# Recognition of a Helical Groove by a Three-Helix Face: A DUF2764 Case Study

## The target and its site

The target is a DUF2764 domain-containing protein from Planctomycetota, shown here as a single chain.

Target sequence: MRDQYYYVITSLPYISLSEGSHIGRDDFLASCKNYLKRTDFEMLGSVSLFYAEEGDMPPGVIRRFFRWERGVRNVLVRLRTKSLGRESDELIRDEMVDHSQVILAEEAFNANSPLMAEEILNKARWRYLDELEFGHYFDIERLIVYFVKLQILERISSFDVEEGRERLNAIISQGAPDTD

The binder is a 93-residue helical miniprotein.

Starting design: MTEEEKAKKWFKNVLKKNTIAAKEVVKKALEDDPKGFLAAMAKLYSEAFGDEEITVEEFVEKFEDDLAEFLVFIDELDEEFEEMEENGIPPSF

Structure prediction before any mutation:
């Protein structure tokens, strides 16, 4: 029988890809700490957007998300290896993919920039998490989905293009001879 | 397709291939001589599209947004690659 975390979940701020989040991972975990039983809180704190091995992740929605995500990335590795003229079979860990994952990977691979590819993938990750959260209203799985969504937003914010412009301008000013 | 559209497509393909195939070489070049790296890219552009050499400043102005995005992407990717390699996950792109 699973615990129901009515107070914590109804207290969580709304988050979306378009509006982002006003809280980060530390604030989210602090909000959960005093209301979750210890084993659920420890499990929640171990949740990551990416996992190396299936055994490192809790069962349930995060494992389903990982398998879906790994399937998409396996197609991306295949597409990348093919574009370099190399064999792809050594790089593939799982071969269980469906048609929708192939289409997604192809869209990301053919994107006009790495940032655009990330946008395509993050929109799909968010939609898949919405599918996974169906039937999970006040349980630990709902909190796991929320935490993964926060990590997606965190990843999006790590690509701050203005910092790139500042670095670019510094490179140019450092090396350009004055010619006036 | 216009000349500007051809140039943008060429540049995006060059960055994509360099990120996929030679990320560590590109990162080392950016650490050791970032302006030299940009000058090398400008030279490649001139060889691909023109009879006259574009200056580094003209090249950067032409591709400012794409270069800024690339610089952020390559830096943030370091942390992602290290985490993924330790965990055995292929990169997202």
């Amino acid at each position: 029988m699973r615990d129901q975390y009515y107070y914590v979940i109804t207290s969580l701020p709304y988050i979306s890809l378009s509006e982002g989040s006003h809280i980060g991972r530390d604030d989210f975990l602090a909000s959960c700490k005093n209301y979750l039983k210890r084993t659920d809180f420890e499990m929640l704190g171990s949740v990551s957007l990416f996992y190396a091995e299936e055994g490192d992740m809790p069962p349930g929605v995060i494992r389903r998300f990982f398998r879906w995500e790994r399937g998409v990335r396996n197609v991306l590795v295949r597409l990348r290896t093919k574009s370099l003229g190399r064999e792809s079979d050594e790089l593939i860990r799982d071969e269980m993919v469906d048609h929708s994952q192939v289409i997604l990977a192809e869209e990301a691979f053919n994107a006009n920039s790495p940032l655009m590819a990330e946008e395509i993938l993050n929109k799909a990750r968010w939609r898949y998490l919405d599918e996974l959260e169906f039937g999970h209203y006040f349980d630990i799985e709902r909190l796991i989905v929320y935490f993964v969504k926060l990590q997606i937003l965190e990843r999006i914010s790590s690509f701050d293009v203005e910092e790139g412009r500042e670095r670019l301008n510094a490179i140019i000013s450092q090396g350009a001879p004055d010619t006036d | 397709m216009t000349e500007e559209e051809k140039a943008k497509k060429w540049f995006k393909n060059v960055l994509k291939k360099n990120t996929i195939a030679a990320k560590e070489v590109v990162k080392k070049a950016l650490e050791d001589d970032p302006k030299g790296f940009l000058a090398a890219m400008a030279k490649l552009y001139s060889e691909a599209f023109g009879d006259e050499e574009i200056t580094v400043e003209e090249f950067v102005e032409k591709f400012e947004d794409d270069l800024a995005e690339f610089l952020v992407f390559i830096d943030e990717l370091d942390e992602e690659f290290e985490e993924m390699e330790e965990n055995g996950i292929p990169p997202s792109f």

The site is built mostly from target helices. One part is greasy, with Leu168, Ile171 and Ile172 on one helix, Leu84 on another, and Pro114 and Phe159 nearby. Around it stand several arginines: Arg80, Arg155, Arg165 and Arg167. The starting binder answers with helix 3, whose Val60, Leu67, Leu71, Val72 and Phe73 meet the greasy surface while Asp65 and Asp75 form salt bridges with Arg165 and Arg167. Helices 1 and 2 and the C-terminal loop add the rest.

Every structure and every effect on binding described here was computed by a structure prediction model, not measured. Each variant is built on the current lead, the best design so far, which at the outset is the starting design.

## The C-terminal loop and the middle of helix 3

The first variant carries S92N, in the binder's C-terminal loop. The substitution likely makes the binder neither tighter nor looser than the current lead, which stays in place. Ser92 hydrogen-bonds to the target's Arg155; Asn92 leaves that arginine and rests against Arg73 instead. One polar contact is exchanged for another modest one, which may be why little changes.

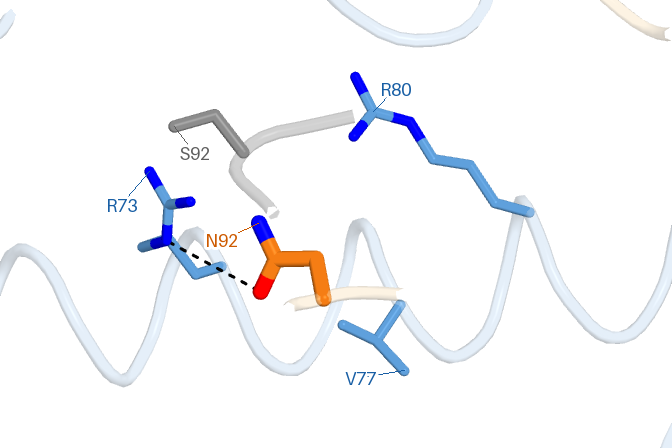
S92N, with the old side chain in gray, the new one in orange and target residues Arg73, Val77 and Arg80 in blue; the old binder is laid onto the new pose. These views use one predicted model apiece and draw its polar contacts as dashes; the discussion ignores those that don't recur across predictions.

The next variant carries F73M, in helix 3. After F73M, the binder is predicted to show parity in affinity with the current lead, which is again kept. Phe73 lies against the target's Pro114 and Phe159. Met73 keeps both contacts and adds Leu115, so one large nonpolar side chain apparently stands in for another.

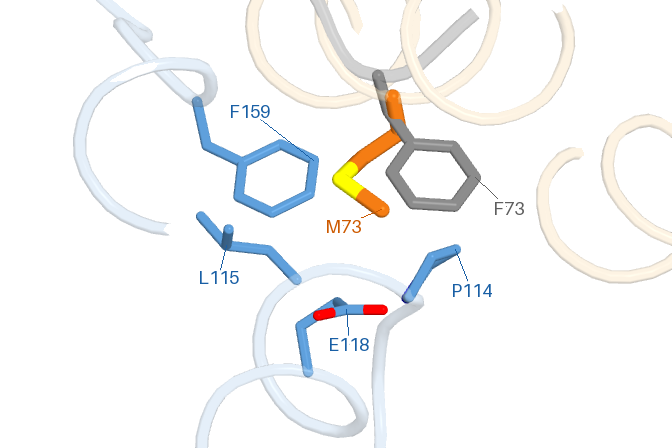
F73M beside target residues Pro114, Leu115, Glu118 and Phe159.

## Lys16 on helix 1, Ala68 on helix 3

Here two substitutions come together, K16E/A68T. After them, the binder is expected to hold on to the target more loosely than the current lead does, so neither is carried forward. In the lead, the Lys16 side chain hydrogen-bonds to the backbone of Phe109 and lies along that residue, while Ala68 sits against Gly164 and Arg165. The variant's model is too uncertain to show what replaces these contacts. Threonine is bulkier than alanine and glutamate reverses the lysine's charge; either could contribute, and the pair cannot be separated.

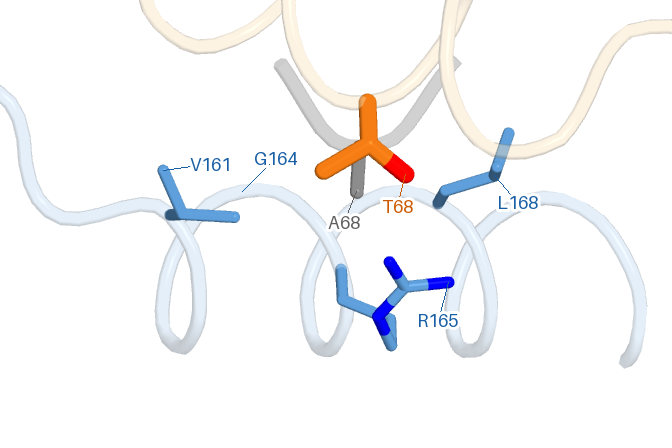
A68T beside target residues Val161, Gly164, Arg165 and Leu168.

The next variant, K16A/S92N, removes the lysine side chain and brings back the asparagine in the loop. Under K16A/S92N, the affinity of this binder is predicted not to move, and the lead stays. Ala16 makes no lasting contact, Asn92 only grazes Arg80, and Ile20 of the binder loses its contacts with Arg80 and Leu84. The contacts do not explain why so much can go at no predicted cost. The result does suggest that losing Lys16's hydrogen bond is not enough to account for the previous variant.

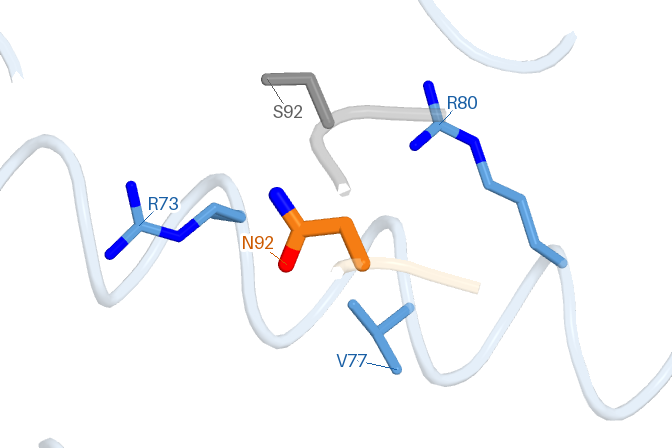
S92N in the K16A/S92N variant, near target residues Arg73, Val77 and Arg80, with the old binder laid onto the new pose.

## The helix 3 face against Leu168 and Phe159

P34A/L71A trims one side chain on helix 2 and one on helix 3. The pair likely makes a looser binder than the current lead, which is retained. Pro34 touches the target's Ile171, and Leu71 covers Arg167 and Leu168. No reliable pose is available for the variant, but both substitutions remove nonpolar bulk from a nonpolar area, which may weaken the fit.

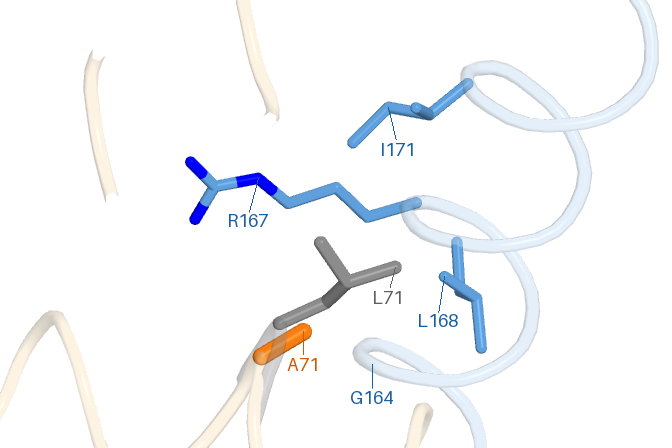
L71A beside target residues Gly164, Arg167, Leu168 and Ile171.

V72E/F73Y changes two neighbors on helix 3. After this pair, the binder is predicted to show a loss in affinity relative to the current lead, and neither substitution is kept. Val72 lies against Phe159, Asp160 and Val161, and Phe73 against Pro114 and Phe159. The new contacts cannot be read with confidence. Glutamate would bring a negative charge close to Asp160, a plausible source of repulsion, though the share due to F73Y is unknown.

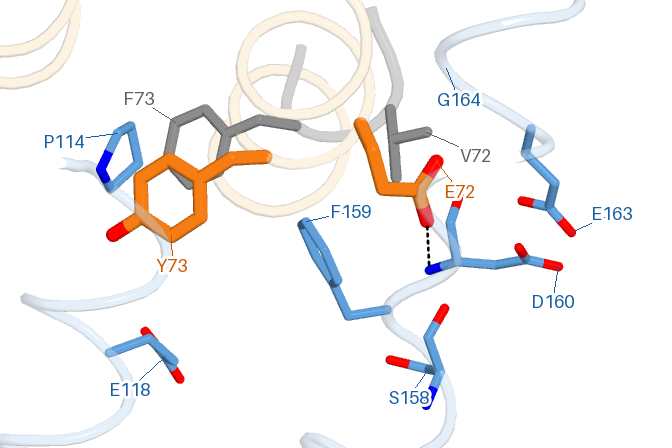
V72E and F73Y beside target residues Pro114, Glu118, Ser158, Phe159, Asp160, Glu163 and Gly164.

E64H/A68L returns to the stretch of helix 3 near Arg165. With these two substitutions, the binder is expected to hold on more loosely than the current lead does, so the lead is unchanged. Glu64 only skims Arg165, Leu168 and Asn169, and Ala68 sits close to Gly164 and Arg165. The variant's pose is uncertain. Leucine, like threonine before it, is larger than alanine, so limited room at position 68 is one reading; the loss of Glu64's negative charge near Arg165 is another.

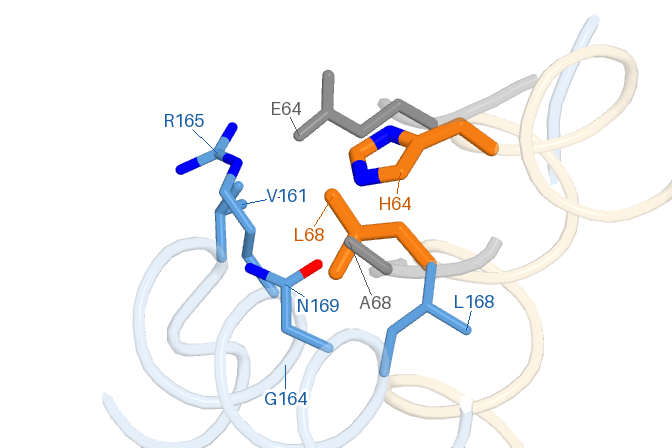
A68L and E64H beside target residues Val161, Gly164, Arg165, Leu168 and Asn169.

## Arg80 and Phe159

K12R/I20Y alters two positions on helix 1. Under K12R/I20Y, the affinity of this binder is predicted to move upward, and the variant becomes the current lead. Residue 12 merely brushes Asn112 before and after. Ile20 lies on Arg80 and Leu84; Tyr20 hydrogen-bonds to Arg80 and also covers Pro114. Lys16 gains a hydrogen bond to the backbone of Ala111, while Ser92 loses its bond to Arg155 and the backbone of Phe93 loses its own to Arg80. An aromatic ring with a hydroxyl seems to suit this mixed surface, though K12R is not tested apart from it.

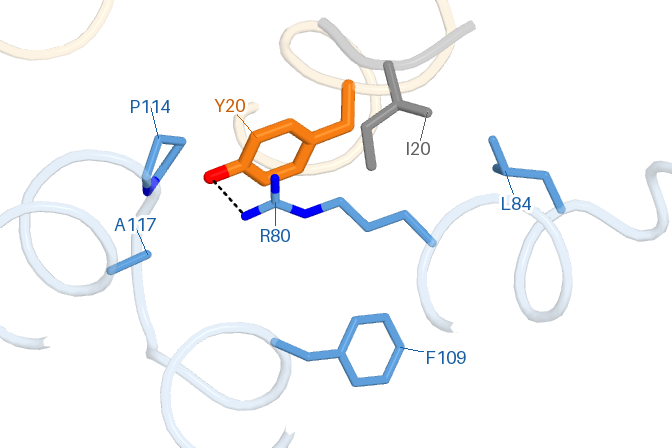
I20Y beside target residues Arg80, Leu84, Phe109, Pro114 and Ala117.

E76S, on helix 3, stands alone. It likely makes a tighter binder than the current lead, and it is carried forward. Glu76 hydrogen-bonds to the target's Ser158 and lies against Phe159; Ser76 keeps only the Phe159 contact. The gain arrives despite a lost hydrogen bond, perhaps because a small, uncharged side chain sits more easily beside the phenylalanine.

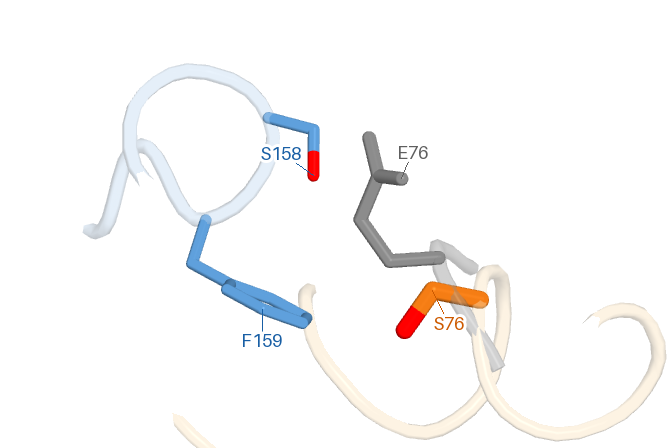
E76S beside target residues Ser158 and Phe159.

## Pro34 and Val60, beside Ile171 and Ile172

P34L replaces the proline on helix 2. After P34L, the binder is predicted to show a large loss in affinity relative to the current lead, which remains. Pro34 touches Ile171. Leucine is also nonpolar, so greasiness alone does not satisfy this position; its greater size or its different backbone behavior may matter, but the uncertain pose does not say which.

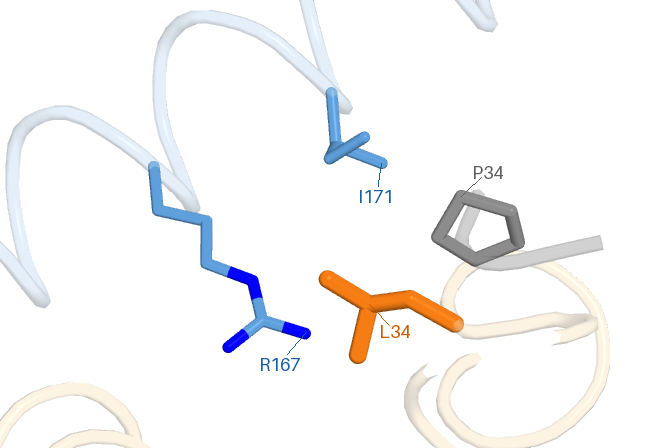
P34L beside target residues Arg167 and Ile171.

V60L/G88R pairs a helix 3 position with one in the loop. With both in place, the binder is expected to hold on far more loosely than the current lead does, and both are dropped. Val60 lies against Leu168 and Ile172, whereas Gly88 has no steady contact with the target. The variant's contacts are unclear. An oversized side chain at position 60 and a bulky, charged one at position 88 are both possible causes.

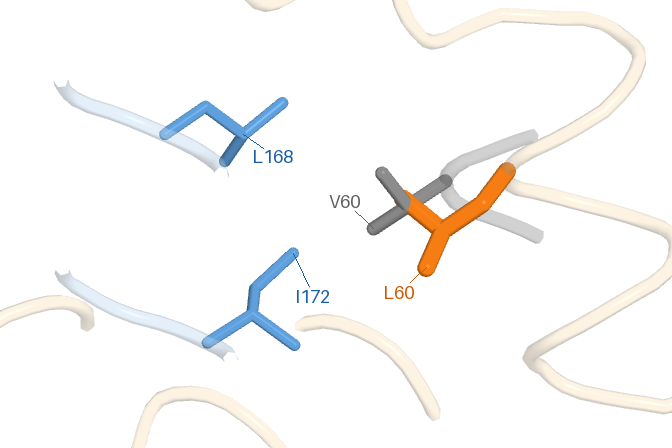
V60L beside target residues Leu168 and Ile172.

## The Pro114 corner

T19Q/E83I changes helix 1 and helix 4. Under T19Q/E83I, the affinity of this binder is predicted to move downward, so the lead stands. Gln19 stays on Pro114 as Thr19 does, and residue 83 shifts from a slight touch on Phe50 to one on Arg73. The clearer losses lie elsewhere: Lys16's hydrogen bond to the backbone of Ala111 and Tyr20's contact with Pro114. These may explain the drop, without showing which substitution causes it.

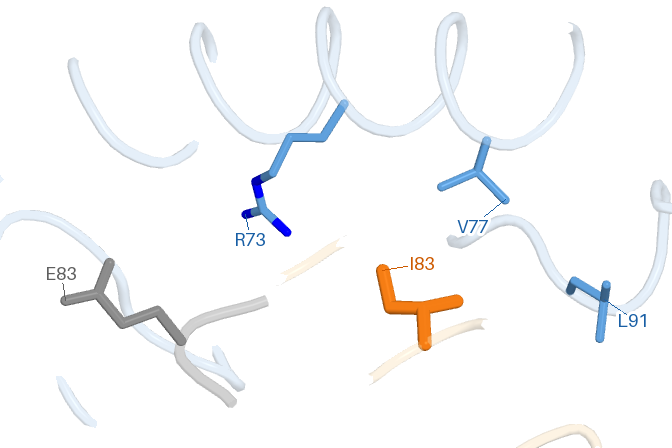
E83I near target residues Arg73, Val77 and Leu91, with the old binder laid onto the new pose.

Y20F/S76N revisits two positions already changed in the lead. The pair likely makes the binder looser than the current lead, and it is not kept. Tyr20 hydrogen-bonds to Arg80 and covers Arg80 and Pro114; Phe20 keeps only the packing on Arg80. Asn76 stays on Phe159 and its side chain gains a hydrogen bond to the backbone of Ser158. That gain apparently does not make up for the missing hydroxyl, although the two effects are not isolated.

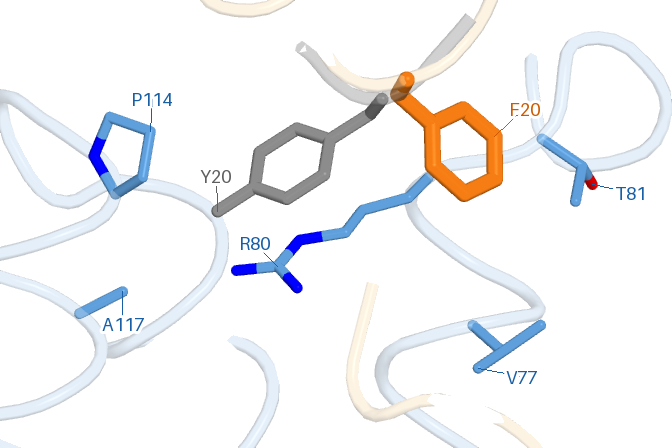
Y20F beside target residues Val77, Arg80, Thr81, Pro114 and Ala117.

## Leu38 over Leu168 and Ile171

L38Y places an aromatic side chain on helix 2. After L38Y, the binder is predicted to show a large loss in affinity relative to the current lead, which is unchanged. Leu38 rests on Leu168 and Ile171. The variant's pose is not dependable, but tyrosine is larger and more polar than leucine, and either trait could disturb this nonpolar contact.

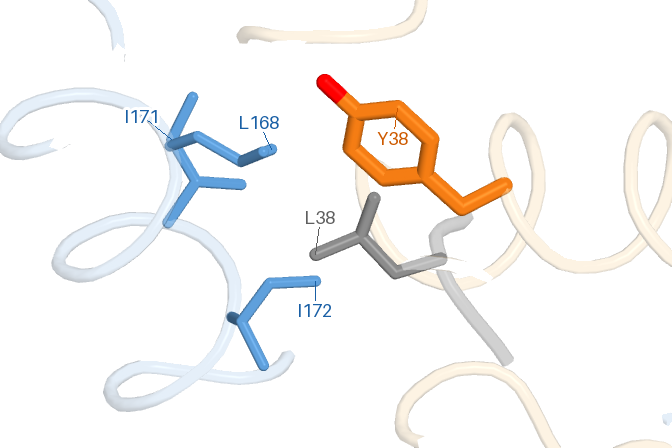
L38Y beside target residues Leu168, Ile171 and Ile172.

## Leu84 and the Pro114–Phe159 surface

K17V/F73M joins a helix 1 substitution to the methionine seen earlier on helix 3. With both, the binder is expected to hold on more tightly than the current lead does, and the variant takes its place. Lys17 has no steady contact, while Val17 packs on Leu84, a nonpolar match. Met73 keeps Pro114, Glu118 and Phe159 and adds Leu115. Lys35 gains a hydrogen bond to the backbone of Ile172, and Leu77 reaches Glu118; Ala21 and Glu57 lose their contacts with Leu84 and Ile172. F73M alone made no predicted difference in the starting design, so K17V may matter more, but it is never tested alone.

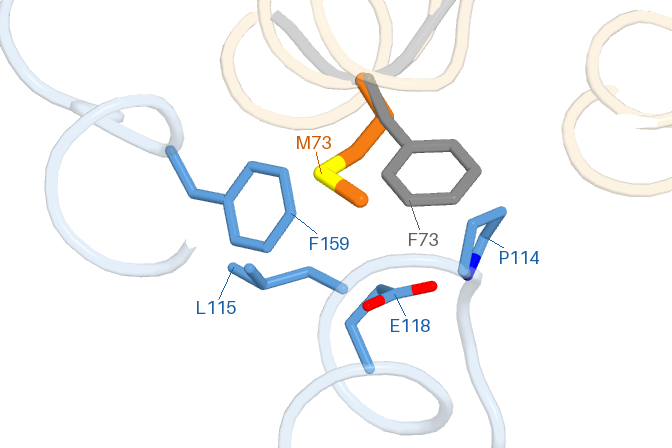
F73M beside target residues Pro114, Leu115, Glu118 and Phe159.

## The final complex

The last lead is the best design overall, and its predicted affinity is far above that of the starting design. It carries K12R, K17V, I20Y, F73M and E76S.

Final design: MTEEEKAKKWFRNVLKVNTYAAKEVVKKALEDDPKGFLAAMAKLYSEAFGDEEITVEEFVEKFEDDLAEFLVMIDSLDEEFEEMEENGIPPSF

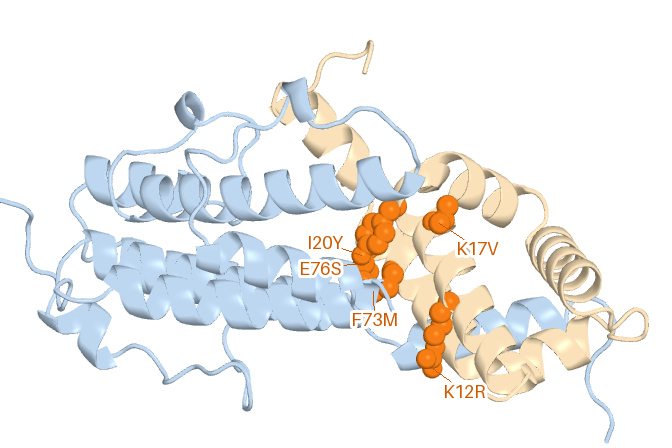
The whole final complex, target in pale blue and binder in pale orange, with the side chains that differ from the starting design as orange spheres.

## What this target wants from a binder

The predictions favor a nonpolar strip facing Leu168, Ile171 and Ile172, with closely defined shapes. Leu38 and Pro34 should stay: L38Y and P34L each bring a large predicted loss on their own. Val60 and Leu71 probably belong with them, though each was changed only alongside another residue. Ala68 is best left small, since both larger replacements appear in weaker variants, again with partners.

Against Pro114 and Phe159, position 73 accepts phenylalanine or methionine, and position 72 is best kept nonpolar, away from added negative charge near Asp160. Position 76 favors serine over glutamate. Near Arg80, tyrosine at position 20 looks best, offering both a ring and a hydroxyl, and valine at position 17 is a promising partner for Leu84. Asp65 and Asp75 pair with Arg165 and Arg167 and, though never varied, are sensible to retain.

Other places are more forgiving. Position 92 tolerates asparagine, and Lys16 can apparently be shortened to alanine in the starting design, but glutamate there is a risk. The main things to avoid are extra bulk or polarity on the Leu168–Ile171 strip and negative charge beside Asp160.